# Designing a nanobody against archease

A phenylalanine sits among the acidic side chains of a helix in archease from Methanopyrus kandleri, offering a nanobody an aromatic surface in negatively charged surroundings. All structures and outcomes here are computed predictions, not experimental results.

Target sequence: MPWEEIEHTADAAFRVWADTPEDLLVEAAKALFDLITDLDAVEPEEEVEIEAEGGDLVELLHDWLEEIHFRHEIDGMLFSDFEVKELKKEEGWKVRGVARGEPYDPDRHPFHTEVKAVTYHNMKVEREDGRWVAEYVVDL

Starting nanobody: EVQLVESGGGLVQPGRSLTLSCAASGFTISRYITGWYRQAPGKQRELVAAIRRSRTLYADSVKGRFTISRDNAKNSIYLQMNSLRPEDTALYYCAAYEGIFRPYYWGQGTQVTVSS

Here is the predicted structure of the unmutated complex.
């Protein structure tokens, strides 16, 4: 045969912006789950508490997304709504919030993409013209 | 073939400690979510603790008393159980996820009995 399939690693990347660091965390989580499923197909009926921390905002964003992703894997839930309850900066950053969704139902929920990990690759959080901007990459 | 083999169960007095071990074969433990479940007689199997890399999750009933850990060199996970109570009496299972949503692989279980 004069052809063969070459195996490739696929990644997905996001650029996210918001007026506050709290809203940035919320929008970043929405982007992740819009890749995994359709946000509007998932009812935000059950709440999961999320706590995360980091020495800087990049570490905080990574820890926030990875904790939500870990709960998605363990609890078998899809999430569609996110809220930051408290964000504190002392020596580092700490966030407390919630992810809202429901158990995965293959008859109701599209499952477009399995995300393996949220990476630090090219991850950044910056202020641009009075807005917060983040970029991050996930492994598929 | 994936196999999970638990050990370390036994009879122990309340307030004492016990360490459970789970040796994995047929897969690399660091690539999967793994953890401990327990089932008391007449009850449903419940999550005790889970680990993925350094990230852990504990049932509320065991937080502060139990610690899950992983040794990649021995391809094993452990459950350190401190301050044991009679309600911790159960058959303890090692488990691993192949995908998401629920474990696909289970050990045979090791009995822990906490009794005076």
């Amino acid at each position: 045969m004069p052809w063969e399939e070459i195996e490739h690693t696929a990644d997905a990347a996001f650029r996210v912006w918001a007026d506050t660091p709290e809203d940035l965390l919320v929008e970043a989580a929405k982007a992740l789950f819009d890749l995994i499923t359709d946000l509007d197909a998932v009812e935000p009926e059950e709440e999961v508490e999320i706590e995360a921390e980091g020495g800087d905002l990049v570490e905080l964003l990574h820890d926030w997304l990875e904790e939500i992703h870990f709960r998605h894997e363990i609890d078998g839930m899809l999430f569609s709504d996110f809220e930051v309850k408290e964000l504190k900066k002392e020596e580092g950053w700490k966030v407390r919030g919630v992810a809202r969704g429901e158990p995965y139902d293959p008859d109701r929920h599209p499952f477009h993409t399995e995300v393996k990990a949220v990476t630090y690759h090219n991850m950044k959080v910056e202020r641009e013209d009075g807005r917060w901007v983040a970029e991050y990459v996930v492994d598929l | 073939e994936v196999q999970l083999v638990e050990s370390g169960g036994g009879l122990v007095q309340p307030g004492r400690s016990l360490t459970l071990s789970c040796a994995a074969s047929g897969f690399t433990i660091s690539r999967y979510i793994t953890g401990w479940y327990r089932q008391a007689p007449g009850k449903q199997r419940e999550l005790v603790a889970a680990i993925r890399r350094s990230r852990t999750l504990y049932a509320d009933s065991v937080k502060g008393r139990f610690t899950i850990s992983r040794d990649n060199a021995k391809n094993s996970i452990y459950l350190q159980m401190n301050s044991l109570r009679p309600e911790d009496t159960a058959l303890y299972y090692c488990a691993a996820y192949e995908g998401i949503f629920r474990p696909y692989y289970w050990g045979q279980g090791t009995q822990v009995t906490v009794s005076s």

Numbering runs sequentially along each chain, without an antibody scheme. That phenylalanine is target Phe70. Binder Ile33 and Leu57 initially rest against it and target Ile74, while the CDR2 arginines pair with nearby acids. In CDR3, binder Ile100 and Phe101 reach target Phe111, in a loop. Each design is built on and compared with the best so far, called the baseline.

Design 1. If R52N goes ahead, the new binder is predicted to match the baseline. Binder Arg52 forms salt bridges with target Glu66 and Glu73 and a hydrogen bond with His69, whereas asparagine keeps only its contact with Phe70. Binder Arg53 gains a hydrogen bond to the target's Lys116 backbone, which may compensate. The baseline stays.

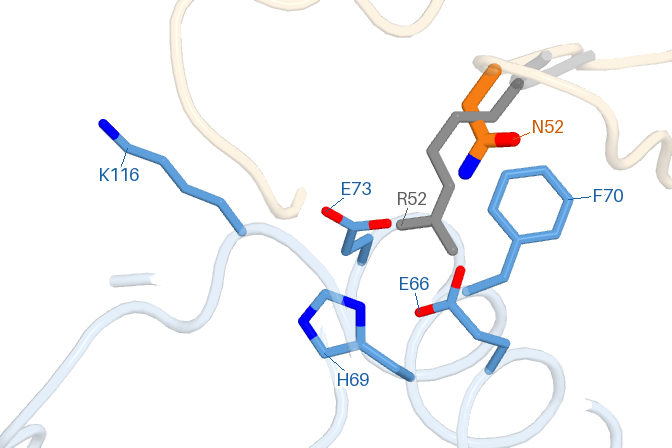
R52N beside target Glu66, His69, Phe70 and Glu73, with the old side chain gray, the new one orange and target residues blue. Each close-up shows one of several predicted models, with close polar atoms joined by dashes; the discussion ignores those that don't recur across predictions.

Design 2. The binder bearing I33L/R52N is predicted to engage the target slightly less tightly than the baseline. Binder Asn52 touches target Phe70 and hydrogen-bonds to Glu73, but the arginine's salt bridges are gone. Binder Leu33 misses target Phe70, and binder Tyr97 leaves target Ile74. These losses may add up, and the pair is dropped.

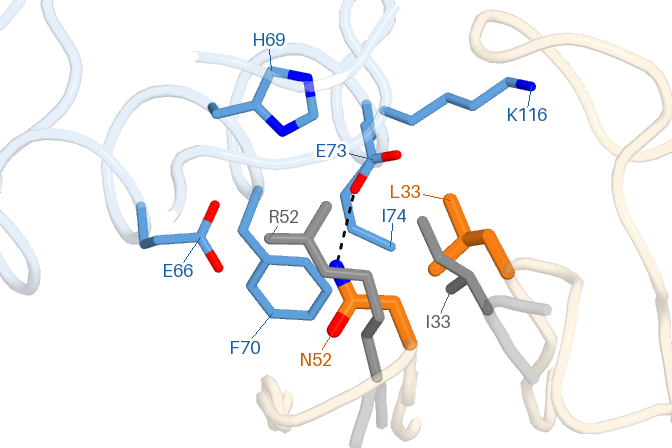
I33L/R52N with target Phe70, Glu73 and Ile74.

Design 3. According to the structural model, I33L/F101D leaves binding about the same. Binder Leu33 keeps isoleucine's partners. Binder Asp101 still meets target Tyr104 and Phe111, although it loses Gly76 and lies near the like charge of Glu114. An aromatic ring seems dispensable here, but neither mutation is kept.

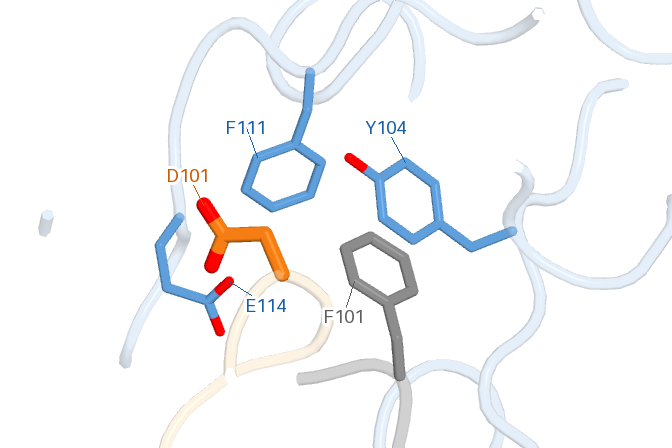
F101D near target Tyr104, Phe111 and Glu114, with the old binder laid onto the new pose.

Design 4. The model says I33K greatly weakens the interface. Binder Ile33 lies against target Phe70, Glu73 and Ile74, and with lysine there is no reliable pose to inspect. A likely reason is that burying a charge beside Phe70 and Ile74 costs more than the nearby glutamate can repay.

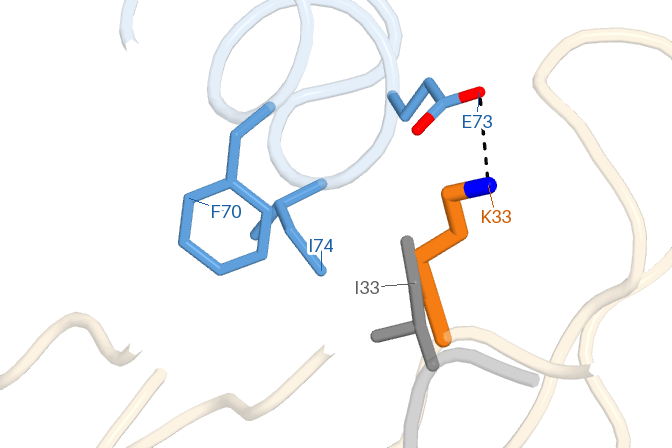
I33K with target Phe70, Glu73 and Ile74.

Design 5. In our computational screen, R52K/L57D is predicted to leave binding essentially unchanged. Binder Lys52 keeps the salt bridge to target Glu73 and reaches the Lys116 backbone, but loses Glu66 and His69. Binder Asp57 gives up target Ile74 while forming a salt bridge with Arg71. Gains plausibly offset losses, and the baseline stands.

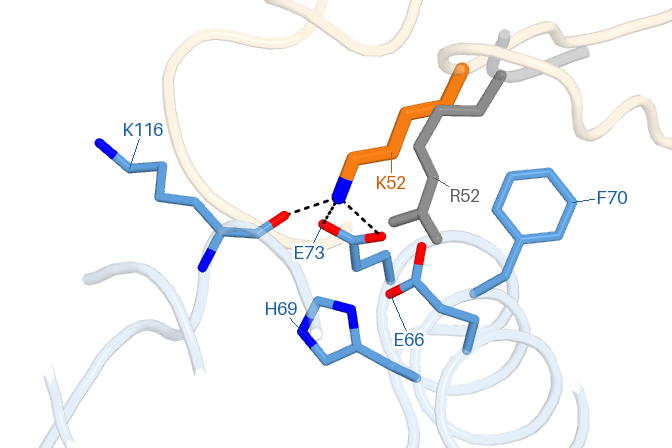
R52K with target Glu66, Phe70, Glu73 and Lys116.

Design 6. If I33N/R55N/I100S/F101R goes ahead, the baseline is expected to remain by far the better binder. Three hydrophobic interface residues become polar or charged, and binder position 55 loses the charge that pairs with target Asp63 and Glu67. The nanobody cannot be placed with confidence, and no single mutation can be blamed.

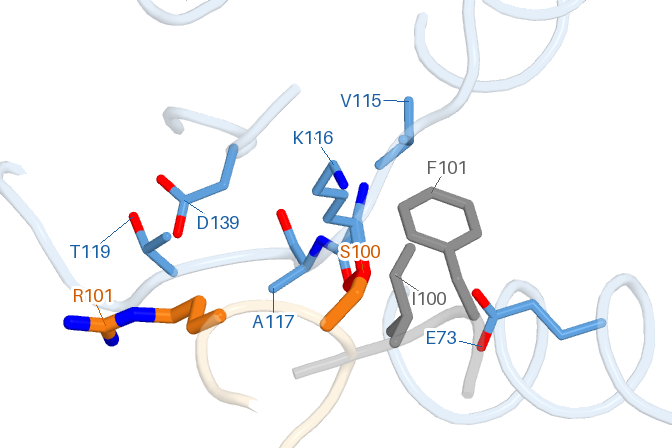
I100S/F101R near target Glu73, Val115 and Lys116, with the old binder laid onto the new pose.

Design 7. The binder bearing R53D/R55Y/T56W/I100R is predicted to engage the target less tightly than the baseline. Binder Asp53 loses the salt bridge to target Glu66. Binder Tyr55 still lies along the helix, but offers only a hydrogen bond to target Asp63 in place of arginine's salt bridges. Binder Arg100 leaves target Phe111, and binder Trp56 only grazes target Phe70. Lost charge pairing and lost packing may both contribute.

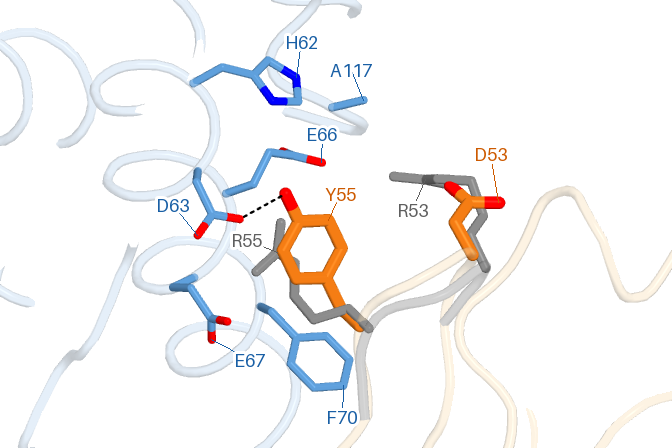
R53D/R55Y with target Asp63, Glu66, Glu67 and Phe70.

Design 8. According to the structural model, I33L/Y104W increases binding. Binder Leu33 keeps target Phe70, Glu73 and Ile74, and binder Trp104 brushes the last two, where its predecessor had no stable contact. Binder Ile100 gains the target's own Tyr104, while binder Phe101 loses target Gly76. These modest shifts do not clearly explain the gain or assign it to either mutation. Both enter the baseline.

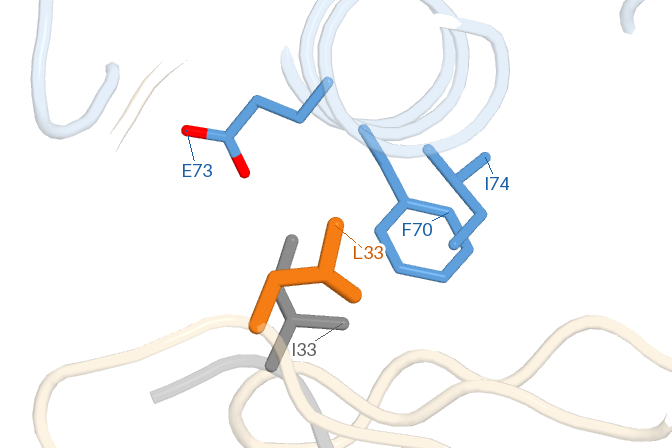
I33L with target Phe70, Glu73 and Ile74.

Design 9. The model says L33I/Y97K/G99S/F101N leaves the interface about as strong as before. Binder Ser99 adds a hydrogen bond to target Glu114. Meanwhile, binder positions 33 and 101 lose target Phe70 and Tyr104, respectively, and binder Lys97 hardly reaches target Glu73. The changes seem to balance, and none is kept.

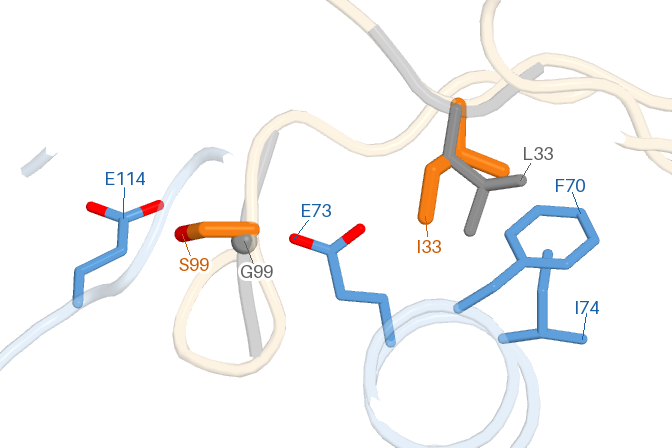
L33I/G99S with target Phe70, Glu73, Ile74 and Glu114.

Design 10. In our computational screen, I51V/T56F is predicted to make little difference to binding. Both binder positions only skim target Phe70, before and after, so even an added aromatic ring apparently finds little to press against. The baseline is unchanged.

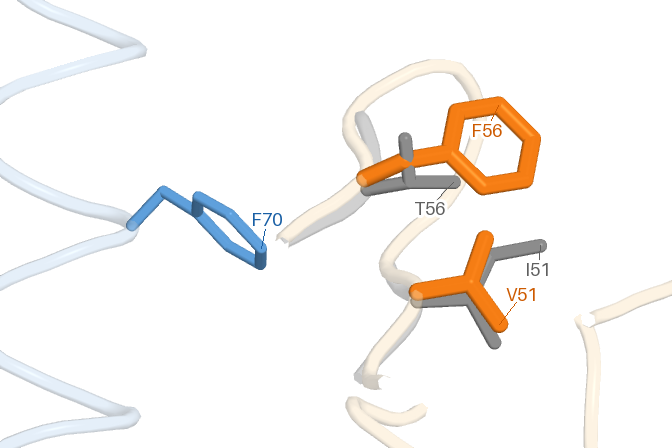
I51V/T56F beside target Phe70.

Design 11. If L33M/E98N/I100T/F101W goes ahead, the baseline is predicted to be much the stronger binder. The mutations alter binder Leu33 on the target helix, along with the CDR3 residues that meet target His72, Tyr104 and Phe111. Disturbing both patches may be too much, but no trustworthy pose emerges to show the cause.

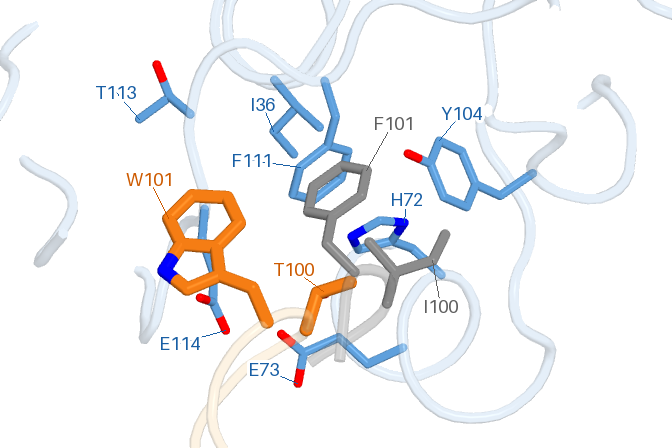
I100T/F101W with target His72, Tyr104, Phe111 and Glu114.

Design 12. The binder bearing R31T/R52N/R53D/F101Y is predicted to hold the target less tightly than the baseline. Binder Tyr101 adds contact with target Glu114 and a hydrogen bond to the Ile36 backbone. However, binder positions 52 and 53 lose their salt bridges, while position 31 stays out of contact. Removing three arginines and adding an aspartate probably suits this acidic site poorly.

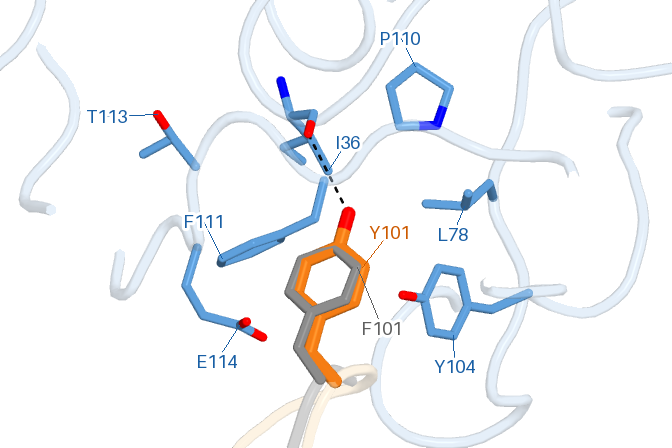
F101Y with target Ile36, Tyr104, Phe111 and Glu114.

Design 13. According to the structural model, R52Y/R55Y/L57Y/E98H sharply decreases binding. In the baseline, binder Arg52 and Arg55 pair with the helix's acids, and binder Leu57 covers target Phe70, Arg71 and Ile74. Tyrosines remove those positive charges and may crowd the helix, though the pose is too uncertain to confirm this or to separate out E98H.

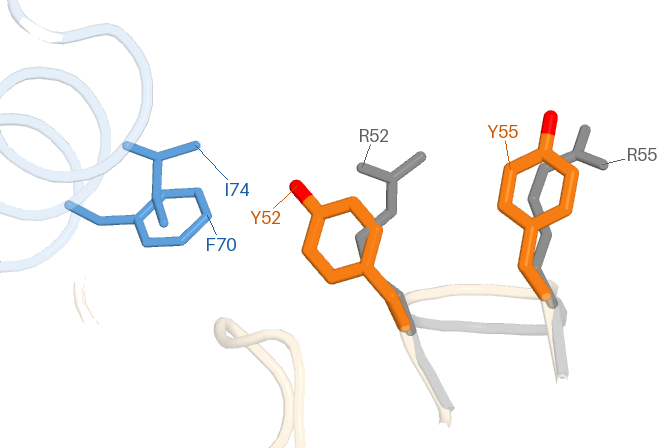
R52Y/R55Y near target Phe70 and Ile74, with the old binder laid onto the new pose.

Design 14. The model says I100W strengthens the interface. Binder Ile100 touches target His72 and Tyr104. Tryptophan keeps both, extends to target Glu73, Gly76, Phe111 and Glu114, and hydrogen-bonds to Glu114 through its own backbone. Its broad ring system appears to fill space between helix and loop that isoleucine cannot span. This lone mutation earns the credit and joins the baseline.

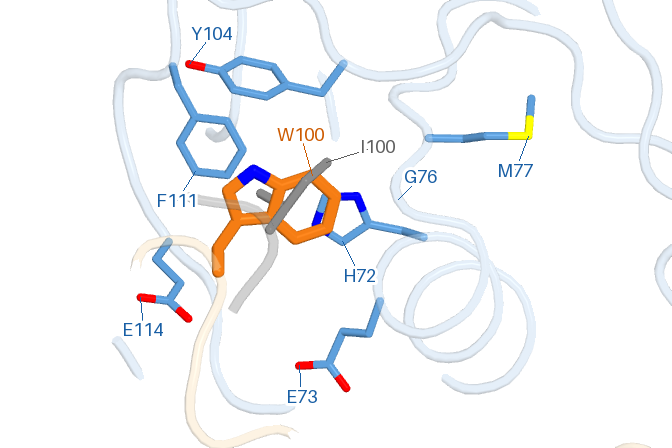
I100W with target His72, Glu73, Gly76, Tyr104, Phe111 and Glu114.

Design 15. In our computational screen, Y97K/F101Y is predicted to leave binding roughly unchanged. Binder Lys97 still rests on target Glu73, and binder Tyr101 adds target Glu114. Elsewhere, binder Trp100 gains target Ile36 and Leu78, while binder Arg52 releases target Glu66 and His69. The exchange looks even, and the baseline stays.

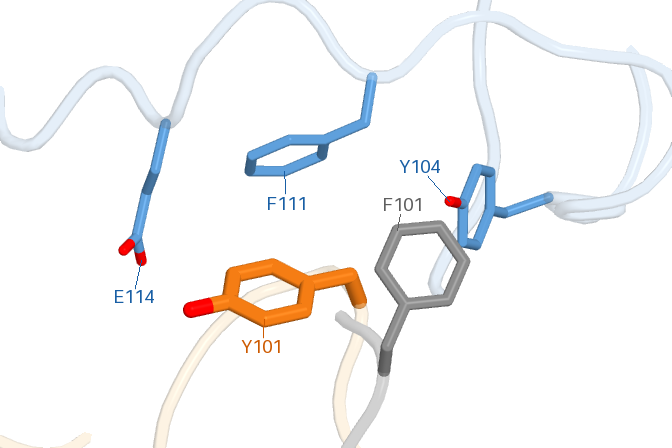
F101Y near target Tyr104, Phe111 and Glu114, with the old binder laid onto the new pose.

Design 16. If I29V/S54R goes ahead, predicted binding roughly matches the baseline's. Neither binder position holds a stable target contact before or after, which probably explains the small effect. An extra positive charge is not automatically useful, even against an acidic site, and the pair is set aside.

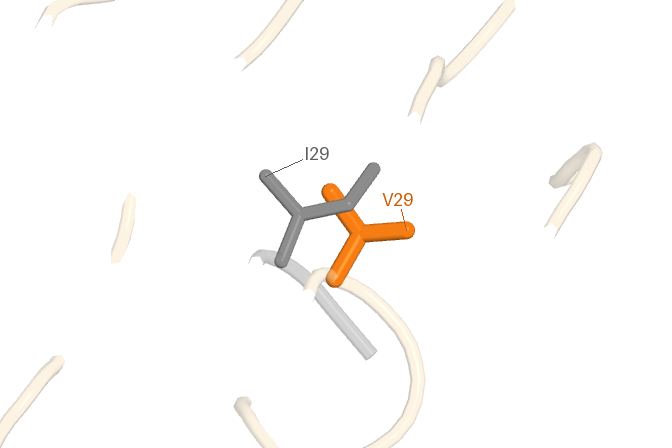
I29V, with no target residue close enough to be drawn.

Design 17. The binder bearing R31S/Y32W/S54R/T56I is predicted to engage the target more tightly than the baseline. Binder positions 31, 32 and 54 make no lasting contact before or after, and position 56 still just brushes target Phe70. Binder Arg52 even loses target Glu66, and binder Leu33 loses target Glu73. The contacts do not explain this gain. All four mutations are carried forward together.

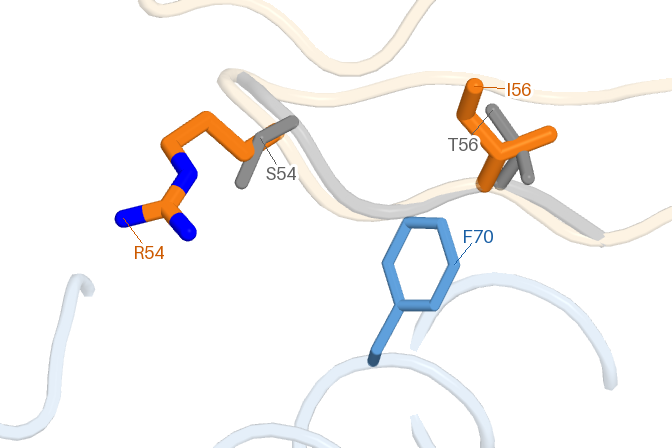
S54R/T56I with target Phe70.

Design 18. According to the structural model, I29V/R52N/Y97K/F101Y slightly decreases binding. Binder Asn52 replaces the salt bridge to target Glu73 with a hydrogen bond, and binder Lys97 makes only glancing contacts. Binder Tyr101 keeps phenylalanine's partners, and Val29 stays out of contact. Binder Arg54 gains a salt bridge to target Glu66, perhaps too little to offset these changes and the reduced packing at binder positions 55, 57 and 100. The baseline stays.

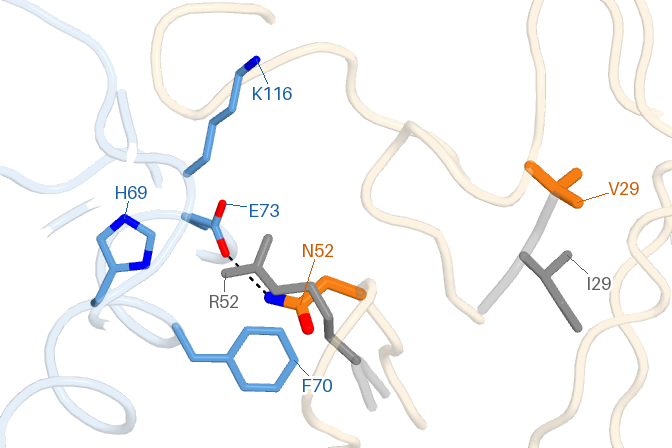
I29V/R52N with target His69, Phe70, Glu73 and Lys116.

The best overall is design 17, which carries R31S/Y32W/I33L/S54R/T56I/I100W/Y104W and is predicted to bind far better than the starting nanobody.

Final sequence: EVQLVESGGGLVQPGRSLTLSCAASGFTISSWLTGWYRQAPGKQRELVAAIRRRRILYADSVKGRFTISRDNAKNSIYLQMNSLRPEDTALYYCAAYEGWFRPWYWGQGTQVTVSS

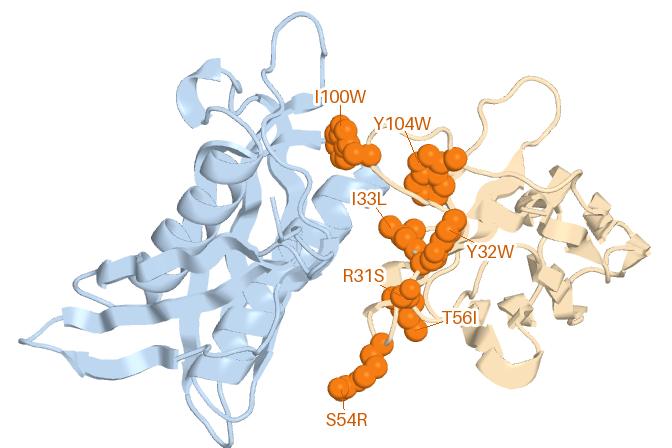
The whole final complex, with the target pale blue, the binder pale orange and side chains that differ from the start as orange spheres.

The predictions favor a binder that covers the helix's hydrophobic patch, answers its acids and reaches the neighboring loops. Over target Phe70 and Ile74, they favor leucine or isoleucine at binder position 33, supported by binder Ala50 and Leu57. At binder position 100 they favor tryptophan, which spans helix and loop and gives the only gain traced to a single mutation. Binder Phe101 rests on target Tyr104 and Phe111, although tyrosine, aspartate and asparagine are each tolerated in some combinations.

For the acids, the predictions favor keeping binder Arg55 against target Asp63 and Glu67. Every design that replaces it fares worse, though always with other mutations present. Binder position 52 suits arginine or lysine near target Glu73, while asparagine is neutral alone but appears in several poorer combinations. The predictions argue against lysine at binder position 33, against stripping several positive charges from CDR2, and against making the hydrophobic contacts at binder positions 33, 100 and 101 polar all at once.